# Reading an antibody interface on DNA gyrase subunit A

Our target is DNA gyrase subunit A from Aeromicrobium duanguangcaii, possibly just one domain of it: MRRHREPSHAEMLAQATDRLHIMQALDSALERWPEVSALAWEAESTEEFITQLGELLGIDETQATAVADLQLRRIPREQRAWIRAQVDEIKVELAHLRSTDPT

Our starting binder is an antibody Fv: VH: QVQLVQSGAEVKKPGSSVKVSCKASGGKISRGRIGWVRQAPGQGLEWVGSVLPVLGKANYARKFQGRVTITADKSSNIAYMELTSLRFEDTAVYYCARRERLKDPGVTRPFRFGMAVWGQGTTVTVSS VL: QSALTQPPSASGSPGQSVTISCTGTYNDIGDDSSVSWYQQHAGKVPKLMIFEDSLRPSGVPDRFSGSKSGNTASLTVSGLQAEDEADYYCSSFINKQKVEVFGGGTKLTVL

This is the structural model for those sequences.
Amino acid sequence: MRRHREPSHAEMLAQATDRLHIMQALDSALERWPEVSALAWEAESTEEFITQLGELLGIDETQATAVADLQLRRIPREQRAWIRAQVDEIKVELAHLRSTDPT
Amino acid sequence: QVQLVQSGAEVKKPGSSVKVSCKASGGKISRGRIGWVRQAPGQGLEWVGSVLPVLGKANYARKFQGRVTITADKSSNIAYMELTSLRFEDTAVYYCARRERLKDPGVTRPFRFGMAVWGQGTTVTVSS
Amino acid sequence: QSALTQPPSASGSPGQSVTISCTGTYNDIGDDSSVSWYQQHAGKVPKLMIFEDSLRPSGVPDRFSGSKSGNTASLTVSGLQAEDEADYYCSSFINKQKVEVFGGGTKLTVL
């Protein structure tokens, strides 16, 4: 069963853009984790926490939801560094995709 | 709907300090960023600074840096603005206002915020 | 001196449209900013009319519209009515720094 088709250049560009959008928010939140964790502790509900994350970090609801779903095991230095490296890798991927547009 | 009720008018001498209060009723002070905006007689609106009460983190206009302190006390449900070394040109009405998440009629993304809730204003007069 | 430039006055007759401009540097109005417009009648507190460049709070009539292009925001009041006579202020909230700047205000007169 073979099956899946190769994504088009446009689909690859969109997928990398969407991944970067999420990963940049995670990186931003991890860089400011003491503020993010204080927000979580003080909020009366998950909805309030997500809203105040949006205001604090200047991120949209999809990004704030992804931040709210972070596992505590992602906070240590090694994990923060891995997230930052993923952001850098996706930026390189986007630059390549933009330079190789077949049209 | 939250209401912001400010402390009463004040008359101060040059070189003194004033501390204006802004109490939330019908909601918690900690639910949004509290901004302070002043208006001198016959003049326009001027942003002084803000505080995010949940974190106690403040931001100030450069003009006021070093003379203003903006705080919030979540337990009393009150935000404060203290302005020191008062000058005659600090005579103004001082407003507090809260940034609210405002309903976007069809979409939840991005978040939408605006200063929709305003206090009644506090007149501060600096005279000798 | 205001960070944002507005015309000091504007006027129109009942039923006409008036547009008020608000211009800043790219640091004051740009991609990382949220423009609001406030109406202030004499002796009253400011009222939020437009937020996030173009959105209306509940209860604000749809004859008030806002836009932002480049470093200029605009407020358009169509179908002018006598009660629209007021001072109008733009503001820009700079999201990264959490600071705000105001325009100098525009006195709108309904002729």

The site is a largely helical surface rich in acidic residues, including Glu35, Glu42, Glu44, Glu48, Glu55, Asp60 and Glu61. Among them lie nonpolar residues such as Ala38, Leu39, Ile50 and Leu56. Antibody residues carry the label VH or VL and are numbered sequentially along each chain; unlabelled residues are the target's. Every structure and outcome here is computed, and none has been checked by experiment.

## CDR-H2, CDR-H1 and the acidic surface

Trial 1 makes the substitution VH Leu55→Ala, which shifts predicted binding very unfavorably. The leucine rests against Glu35, Ala38 and Leu39, and with alanine the complex cannot be placed reliably. Presumably a methyl group is too small to cover this patch. We keep the leucine.

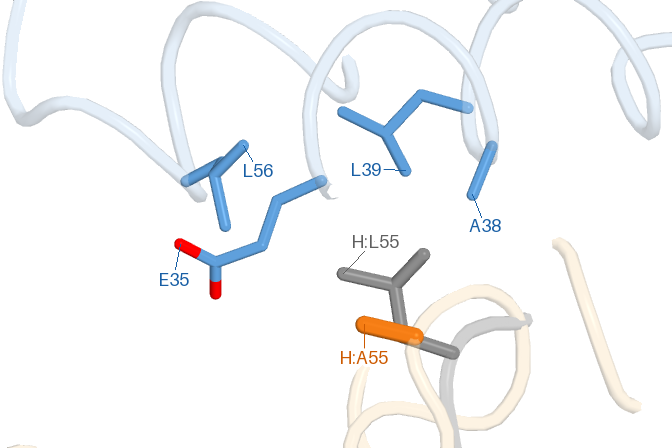
VH Leu55→Ala beside Glu35, Ala38, Leu39 and Leu56, with the old side chain gray, the new one orange and target residues blue. These views use one predicted model apiece and draw its polar contacts as dashes; some don't hold up in repeat predictions, and the text doesn't count them.

Trial 2 combines VH Ser30→Lys with VL Asn95→Gln, and the variant is predicted to bind better. VH Lys30 retains the serine's backbone hydrogen bond to Gln52, while adding salt bridges to Glu42 and Glu44 and a hydrogen bond to the Glu42 backbone. Neither residue at VL 95 makes steady contact here. A positive charge between glutamates is an appealing explanation, though the substitutions are not tested apart. Both go into the best design so far.

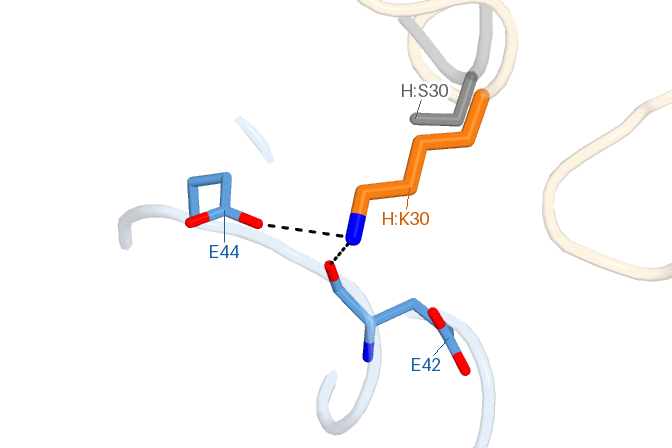
VH Ser30→Lys with target Glu42 and Glu44.

In trial 3, VH Arg31→Ser with VH Lys57→His is predicted to leave the binder about as able to bind. Serine gives up the salt bridge to Glu48 and only grazes that residue and Gln52. Histidine replaces a salt bridge to Glu35 with a hydrogen bond and packing, and removes a positive charge near Arg32. We carry neither forward.

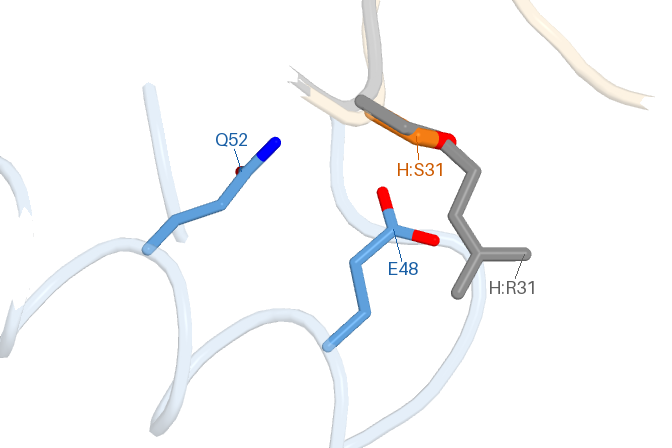
VH Arg31→Ser with target Glu48 and Gln52.

## CDR-H3 and the light chain

With trial 4, VH Leu102→Asp plus VH Phe111→Tyr, predicted affinity falls sharply relative to the best design so far. VH Leu102 has no steady contact, but VH Phe111 nestles among Ile50, Thr51, Gly54, Asp60, Glu61 and Ala64. The variant yields no dependable pose. The added hydroxyl may fit poorly, or the aspartate may be unwelcome near an acidic target.

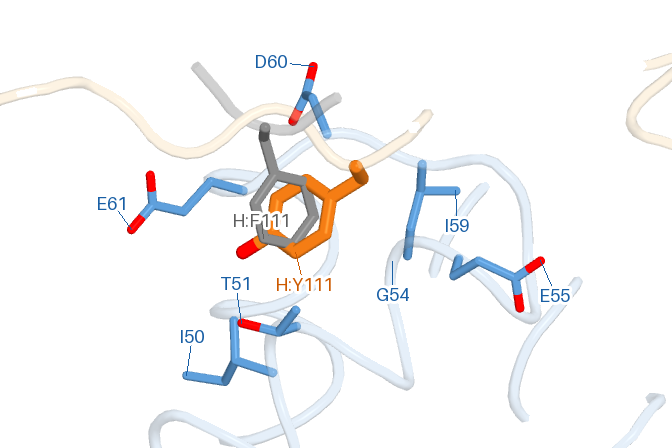
VH Phe111→Tyr among target residues including Ile50, Thr51, Gly54, Asp60 and Glu61.

Trial 5 places VH Arg109→Tyr and VL Lys98→Arg in the best design so far, and modelled binding shifts strongly for the worse. Tyrosine loses the arginine's salt bridge and packing with Asp60. VL Arg98 preserves the lysine's hydrogen bonds to the Glu55 and Leu56 backbones, and VH Arg33 gains packing on Glu55. Losing the Asp60 contact may contribute, but these contacts hardly explain so large a drop.

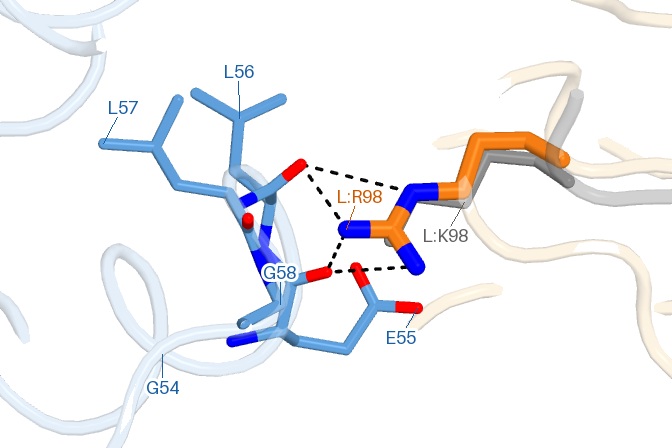
VL Lys98→Arg beside the target stretch from Gly54 to Gly58.

Trial 6 pairs VH Phe111→Tyr with VH Phe113→Gln, and the variant is expected to bind far worse. These phenylalanines both lie against Thr51 and Gly54, with VH Phe113 also covering Glu55. Once both positions become more polar, no arrangement is predicted with confidence. Tyrosine at VH 111 has now appeared in two poor variants, though never alone.

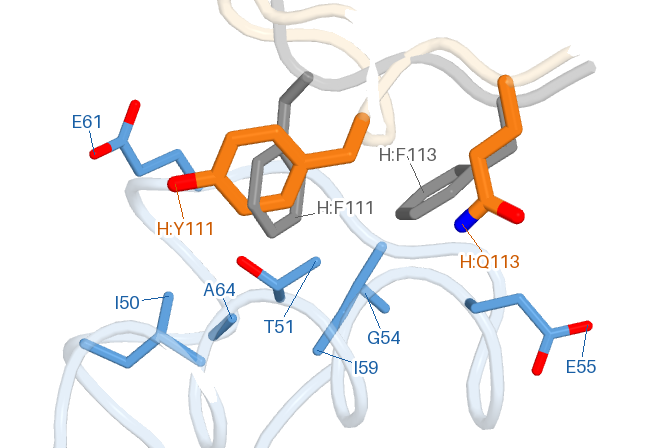
VH Phe111→Tyr and VH Phe113→Gln near target Ile50, Thr51, Gly54, Glu55 and Glu61.

In trial 7, VH Pro110→Thr is expected to leave the binder better able to bind. Neither residue holds a steady target contact in this comparison, so look at the surroundings. VH Arg109 gains a backbone-to-backbone hydrogen bond with Glu61 and VL Lys98 gains a salt bridge to Glu55, while VH Phe113 loses touch with Gly54. Removing proline's constraint may let the loop settle more favorably. We carry the threonine forward.

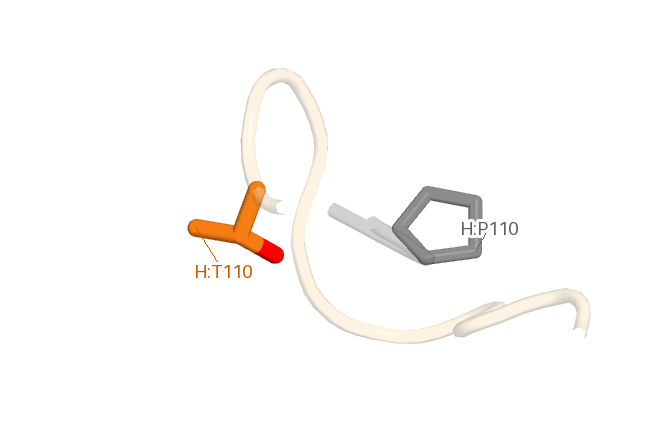
VH Pro110→Thr, with the old binder laid onto the new pose and no target residue near enough to draw.

For trial 8, VH Phe111→Arg with VL Lys98→His, computed affinity stays roughly level. The arginine leaves the phenylalanine's site and lies on Gly58 and Ile59. Histidine keeps the Leu56 contacts but loses those to Glu55. Elsewhere, VH Arg109 exchanges its Glu61 backbone bond for a salt bridge to Asp18, amid other small rearrangements. Gains and losses may offset one another, and neither substitution is kept.

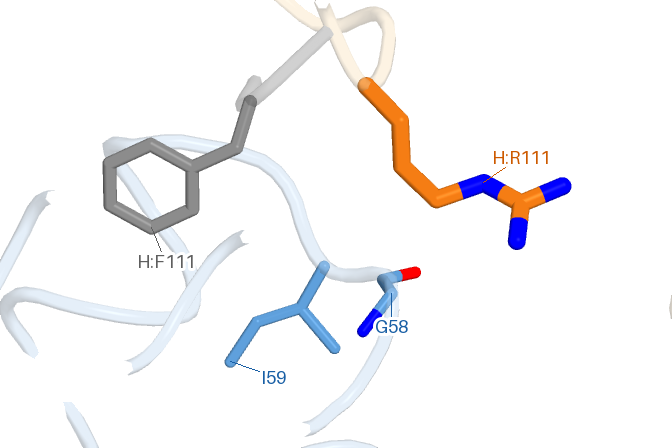
VH Phe111→Arg near target Gly58 and Ile59, with the old binder laid onto the new pose.

## The charged contacts around Glu48, Glu61 and Glu35

Trial 9 introduces VH Arg31→Ser and VL Asp53→Asn, leaving predicted binding about where it was. Again the Glu48 salt bridge disappears, while VL 53 has no stable contact with either side chain. Removing a negative charge away from the contacts brings no evident reward in this pairing.

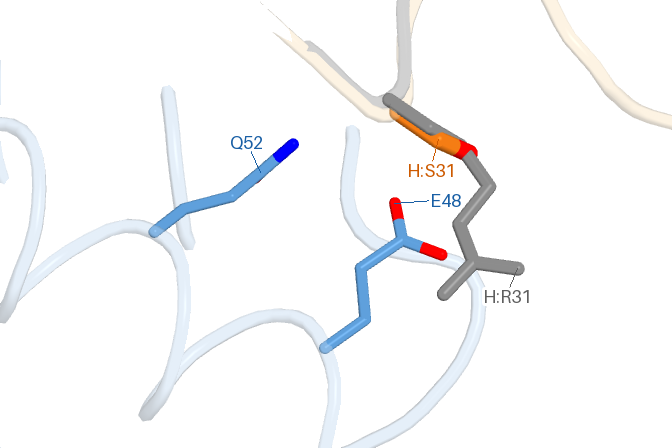
VH Arg31→Ser beside target Glu48 and Gln52.

The trial 10 variant, VH Lys28→Leu with VH Arg101→Tyr, is predicted to bind about as well as the best design so far. VH Lys28 has by now no steady contact, whereas leucine leans on Glu44. Tyrosine still packs against Thr51, but lacks the arginine's hydrogen bond to it and its salt bridge to Glu61. New packing may compensate, or those polar contacts may matter little. We leave both out.

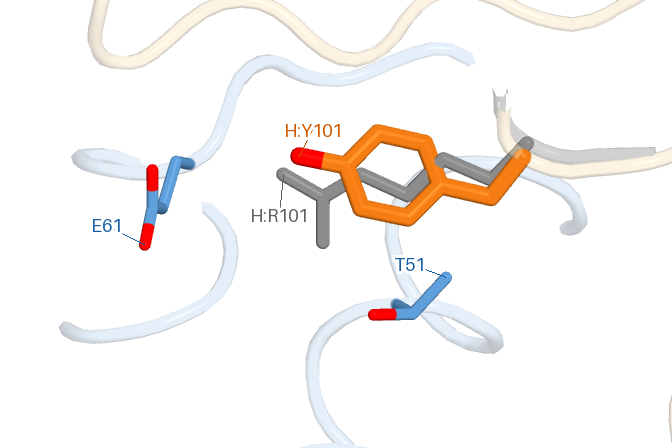
VH Arg101→Tyr with target Thr51 and Glu61.

In trial 11, VH Arg101→Leu plus VH Phe111→Arg is predicted to leave binding much the same. Leucine likewise keeps only the Thr51 packing. VH Arg111 again moves to Gly58 and Ile59, this time hydrogen bonding to the Gly58 backbone. VH Lys103 picks up a salt bridge to Glu61, perhaps standing in for the lost one. The best design so far is unchanged.

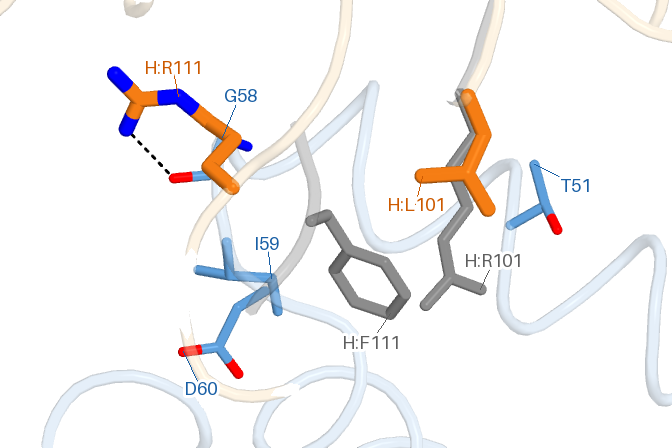
VH Phe111→Arg and VH Arg101→Leu near target Thr51, Gly58, Ile59 and Asp60, with the old binder laid onto the new pose.

For trial 12, VH Lys57→His alone, predicted affinity holds about level. Lysine pairs with Glu35 but also sits near the like charge of Arg32. Histidine hydrogen bonds to Glu35 and packs on it, apparently an even exchange. The lysine stays.

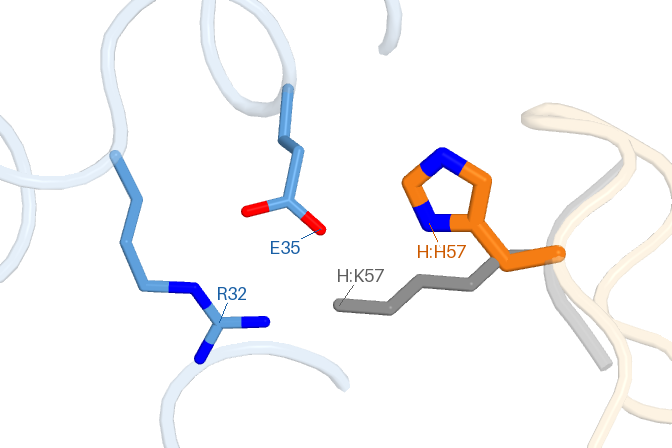
VH Lys57→His with target Arg32 and Glu35.

Trial 13 isolates VH Arg31→Ser, which leaves modelled binding essentially unchanged. The Glu48 salt bridge gives way to a glancing contact, with no other substitution to compensate. We keep the arginine, but the lesson is that a salt bridge can be present and contribute little.

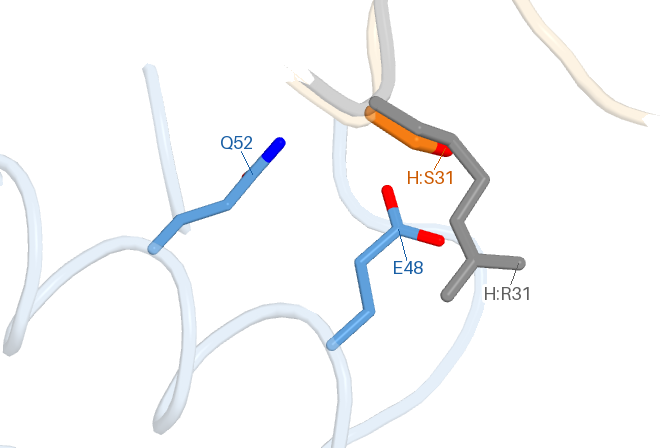
VH Arg31→Ser next to target Glu48 and Gln52.

## Packing around Leu39 and Thr51

Trial 14 tries VH Leu52→Phe, and the variant is predicted to bind worse. The leucine only brushes Glu55 and Leu56, while the ring packs on Leu39 and Leu56. However, VH Leu55 loses Ala38, and VL Lys98 loses its Glu55 salt bridge and Leu56 packing. The bulkier side chain seems to gain its contacts at its neighbors' expense, so we keep the leucine.

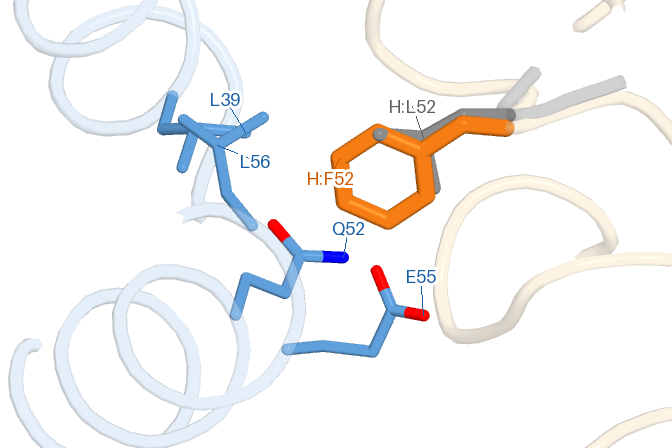
VH Leu52→Phe among target Leu39, Gln52, Glu55 and Leu56.

In trial 15, VH Leu55→Lys with VH Arg101→Leu is expected to leave the binder far less able to bind. No trustworthy pose emerges to replace the old contacts around Leu39 and Thr51. Since VH Leu101 was tolerated in trial 11, suspicion falls on the lysine. Even with Glu35 nearby, a charge probably suits Ala38 and Leu39 poorly.

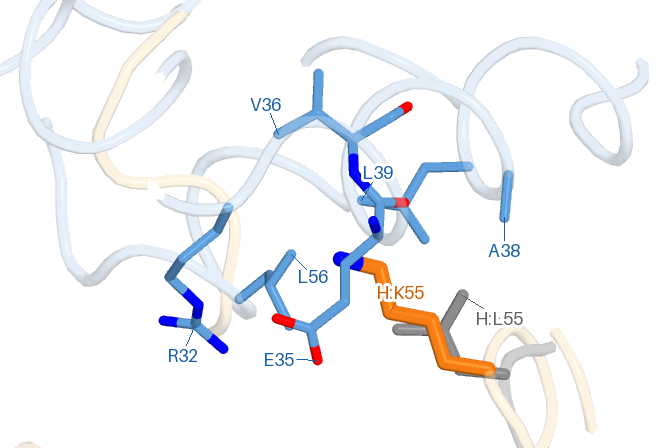
VH Leu55→Lys laid onto the earlier design's pose, near target Arg32, Glu35, Ala38 and Leu39.

For trial 16, VH Phe113→Arg, predicted affinity falls steeply. The phenylalanine lies across Thr51 and Glu55, and with arginine the placement becomes uncertain. Together with the glutamine variant, this suggests that the position needs a nonpolar surface, despite the adjacent acid.

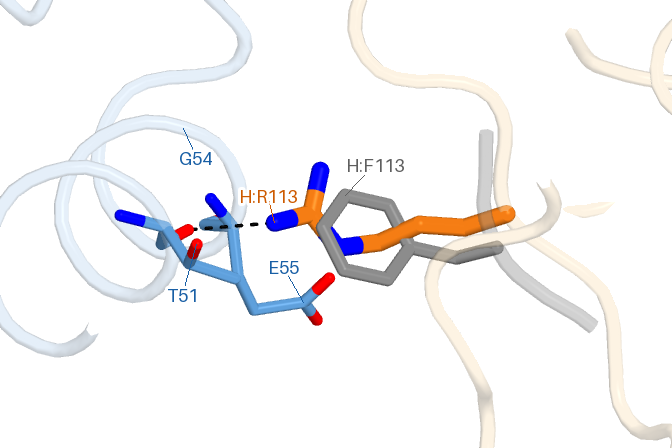
VH Phe113→Arg with target Thr51, Gly54 and Glu55.

Trial 17 brings together VH Arg109→Asn and VH Phe111→Leu, shifting predicted binding favorably. Asparagine rests on Asp60, giving up the arginine's contacts with Glu61 and Thr62. Leucine keeps Ile50, Thr51, Asp60 and Glu61 but releases Gly54 and Ala64, and VH Phe113 regains Gly54. Smaller side chains may let the loop seat more comfortably, though we cannot divide the credit. Both are carried forward.

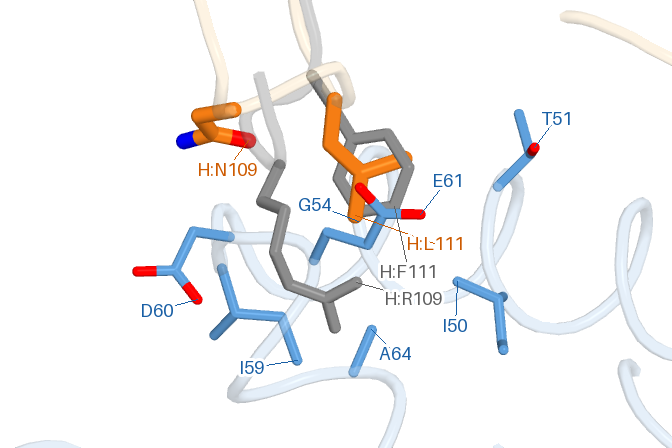
VH Phe111→Leu and VH Arg109→Asn near target Ile50, Thr51, Asp60 and Glu61.

## What the surface asks of a binder

The best design overall is that of trial 17: VH: QVQLVQSGAEVKKPGSSVKVSCKASGGKIKRGRIGWVRQAPGQGLEWVGSVLPVLGKANYARKFQGRVTITADKSSNIAYMELTSLRFEDTAVYYCARRERLKDPGVTNTLRFGMAVWGQGTTVTVSS VL: QSALTQPPSASGSPGQSVTISCTGTYNDIGDDSSVSWYQQHAGKVPKLMIFEDSLRPSGVPDRFSGSKSGNTASLTVSGLQAEDEADYYCSSFIQKQKVEVFGGGTKLTVL

It carries VH Lys30, VH Asn109, VH Thr110, VH Leu111 and VL Gln95, and is predicted to bind far better than the start, with a confidently modelled interface. Here VH Thr110 hydrogen bonds to Glu61, and VL Gln95 reaches Gly58 and the Glu55 backbone.

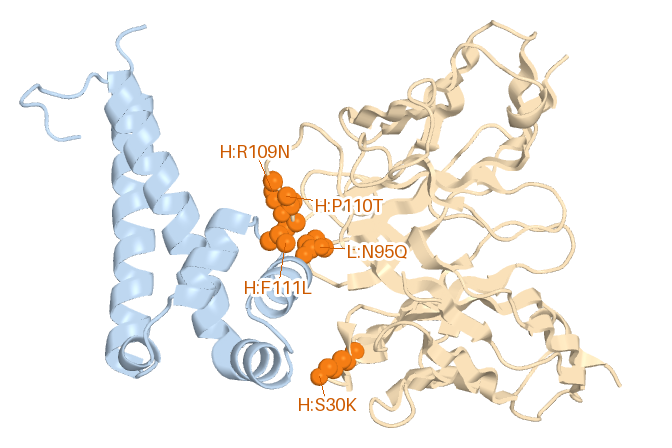
The final complex, with the target pale blue, the binder pale orange and side chains that differ from the start as orange spheres.

The predictions favor nonpolar anchors surrounded by positive charge. The clearest anchors are VH Leu55 on Ala38 and Leu39, and VH Phe113 on Thr51 and Glu55. In CDR-H3, they also favor threonine over proline at VH 110, and VH Leu111 paired with VH Asn109.

Around the anchors, the preferred design sets VH Lys30 and VH Lys74 against Glu42, and VH Arg33, VH Arg99 and VL Lys98 against Glu55, although none of these charges is tested alone. VH 31 and VH 57 tolerate losing their salt bridges, as does VH 101 in the pairs tried.

The predictions discourage shrinking VH Leu55, putting charge on either main anchor, and crowding VH 52 with a phenyl ring. Tyrosine at VH 109 or VH 111 also deserves caution, though each appears only alongside another substitution.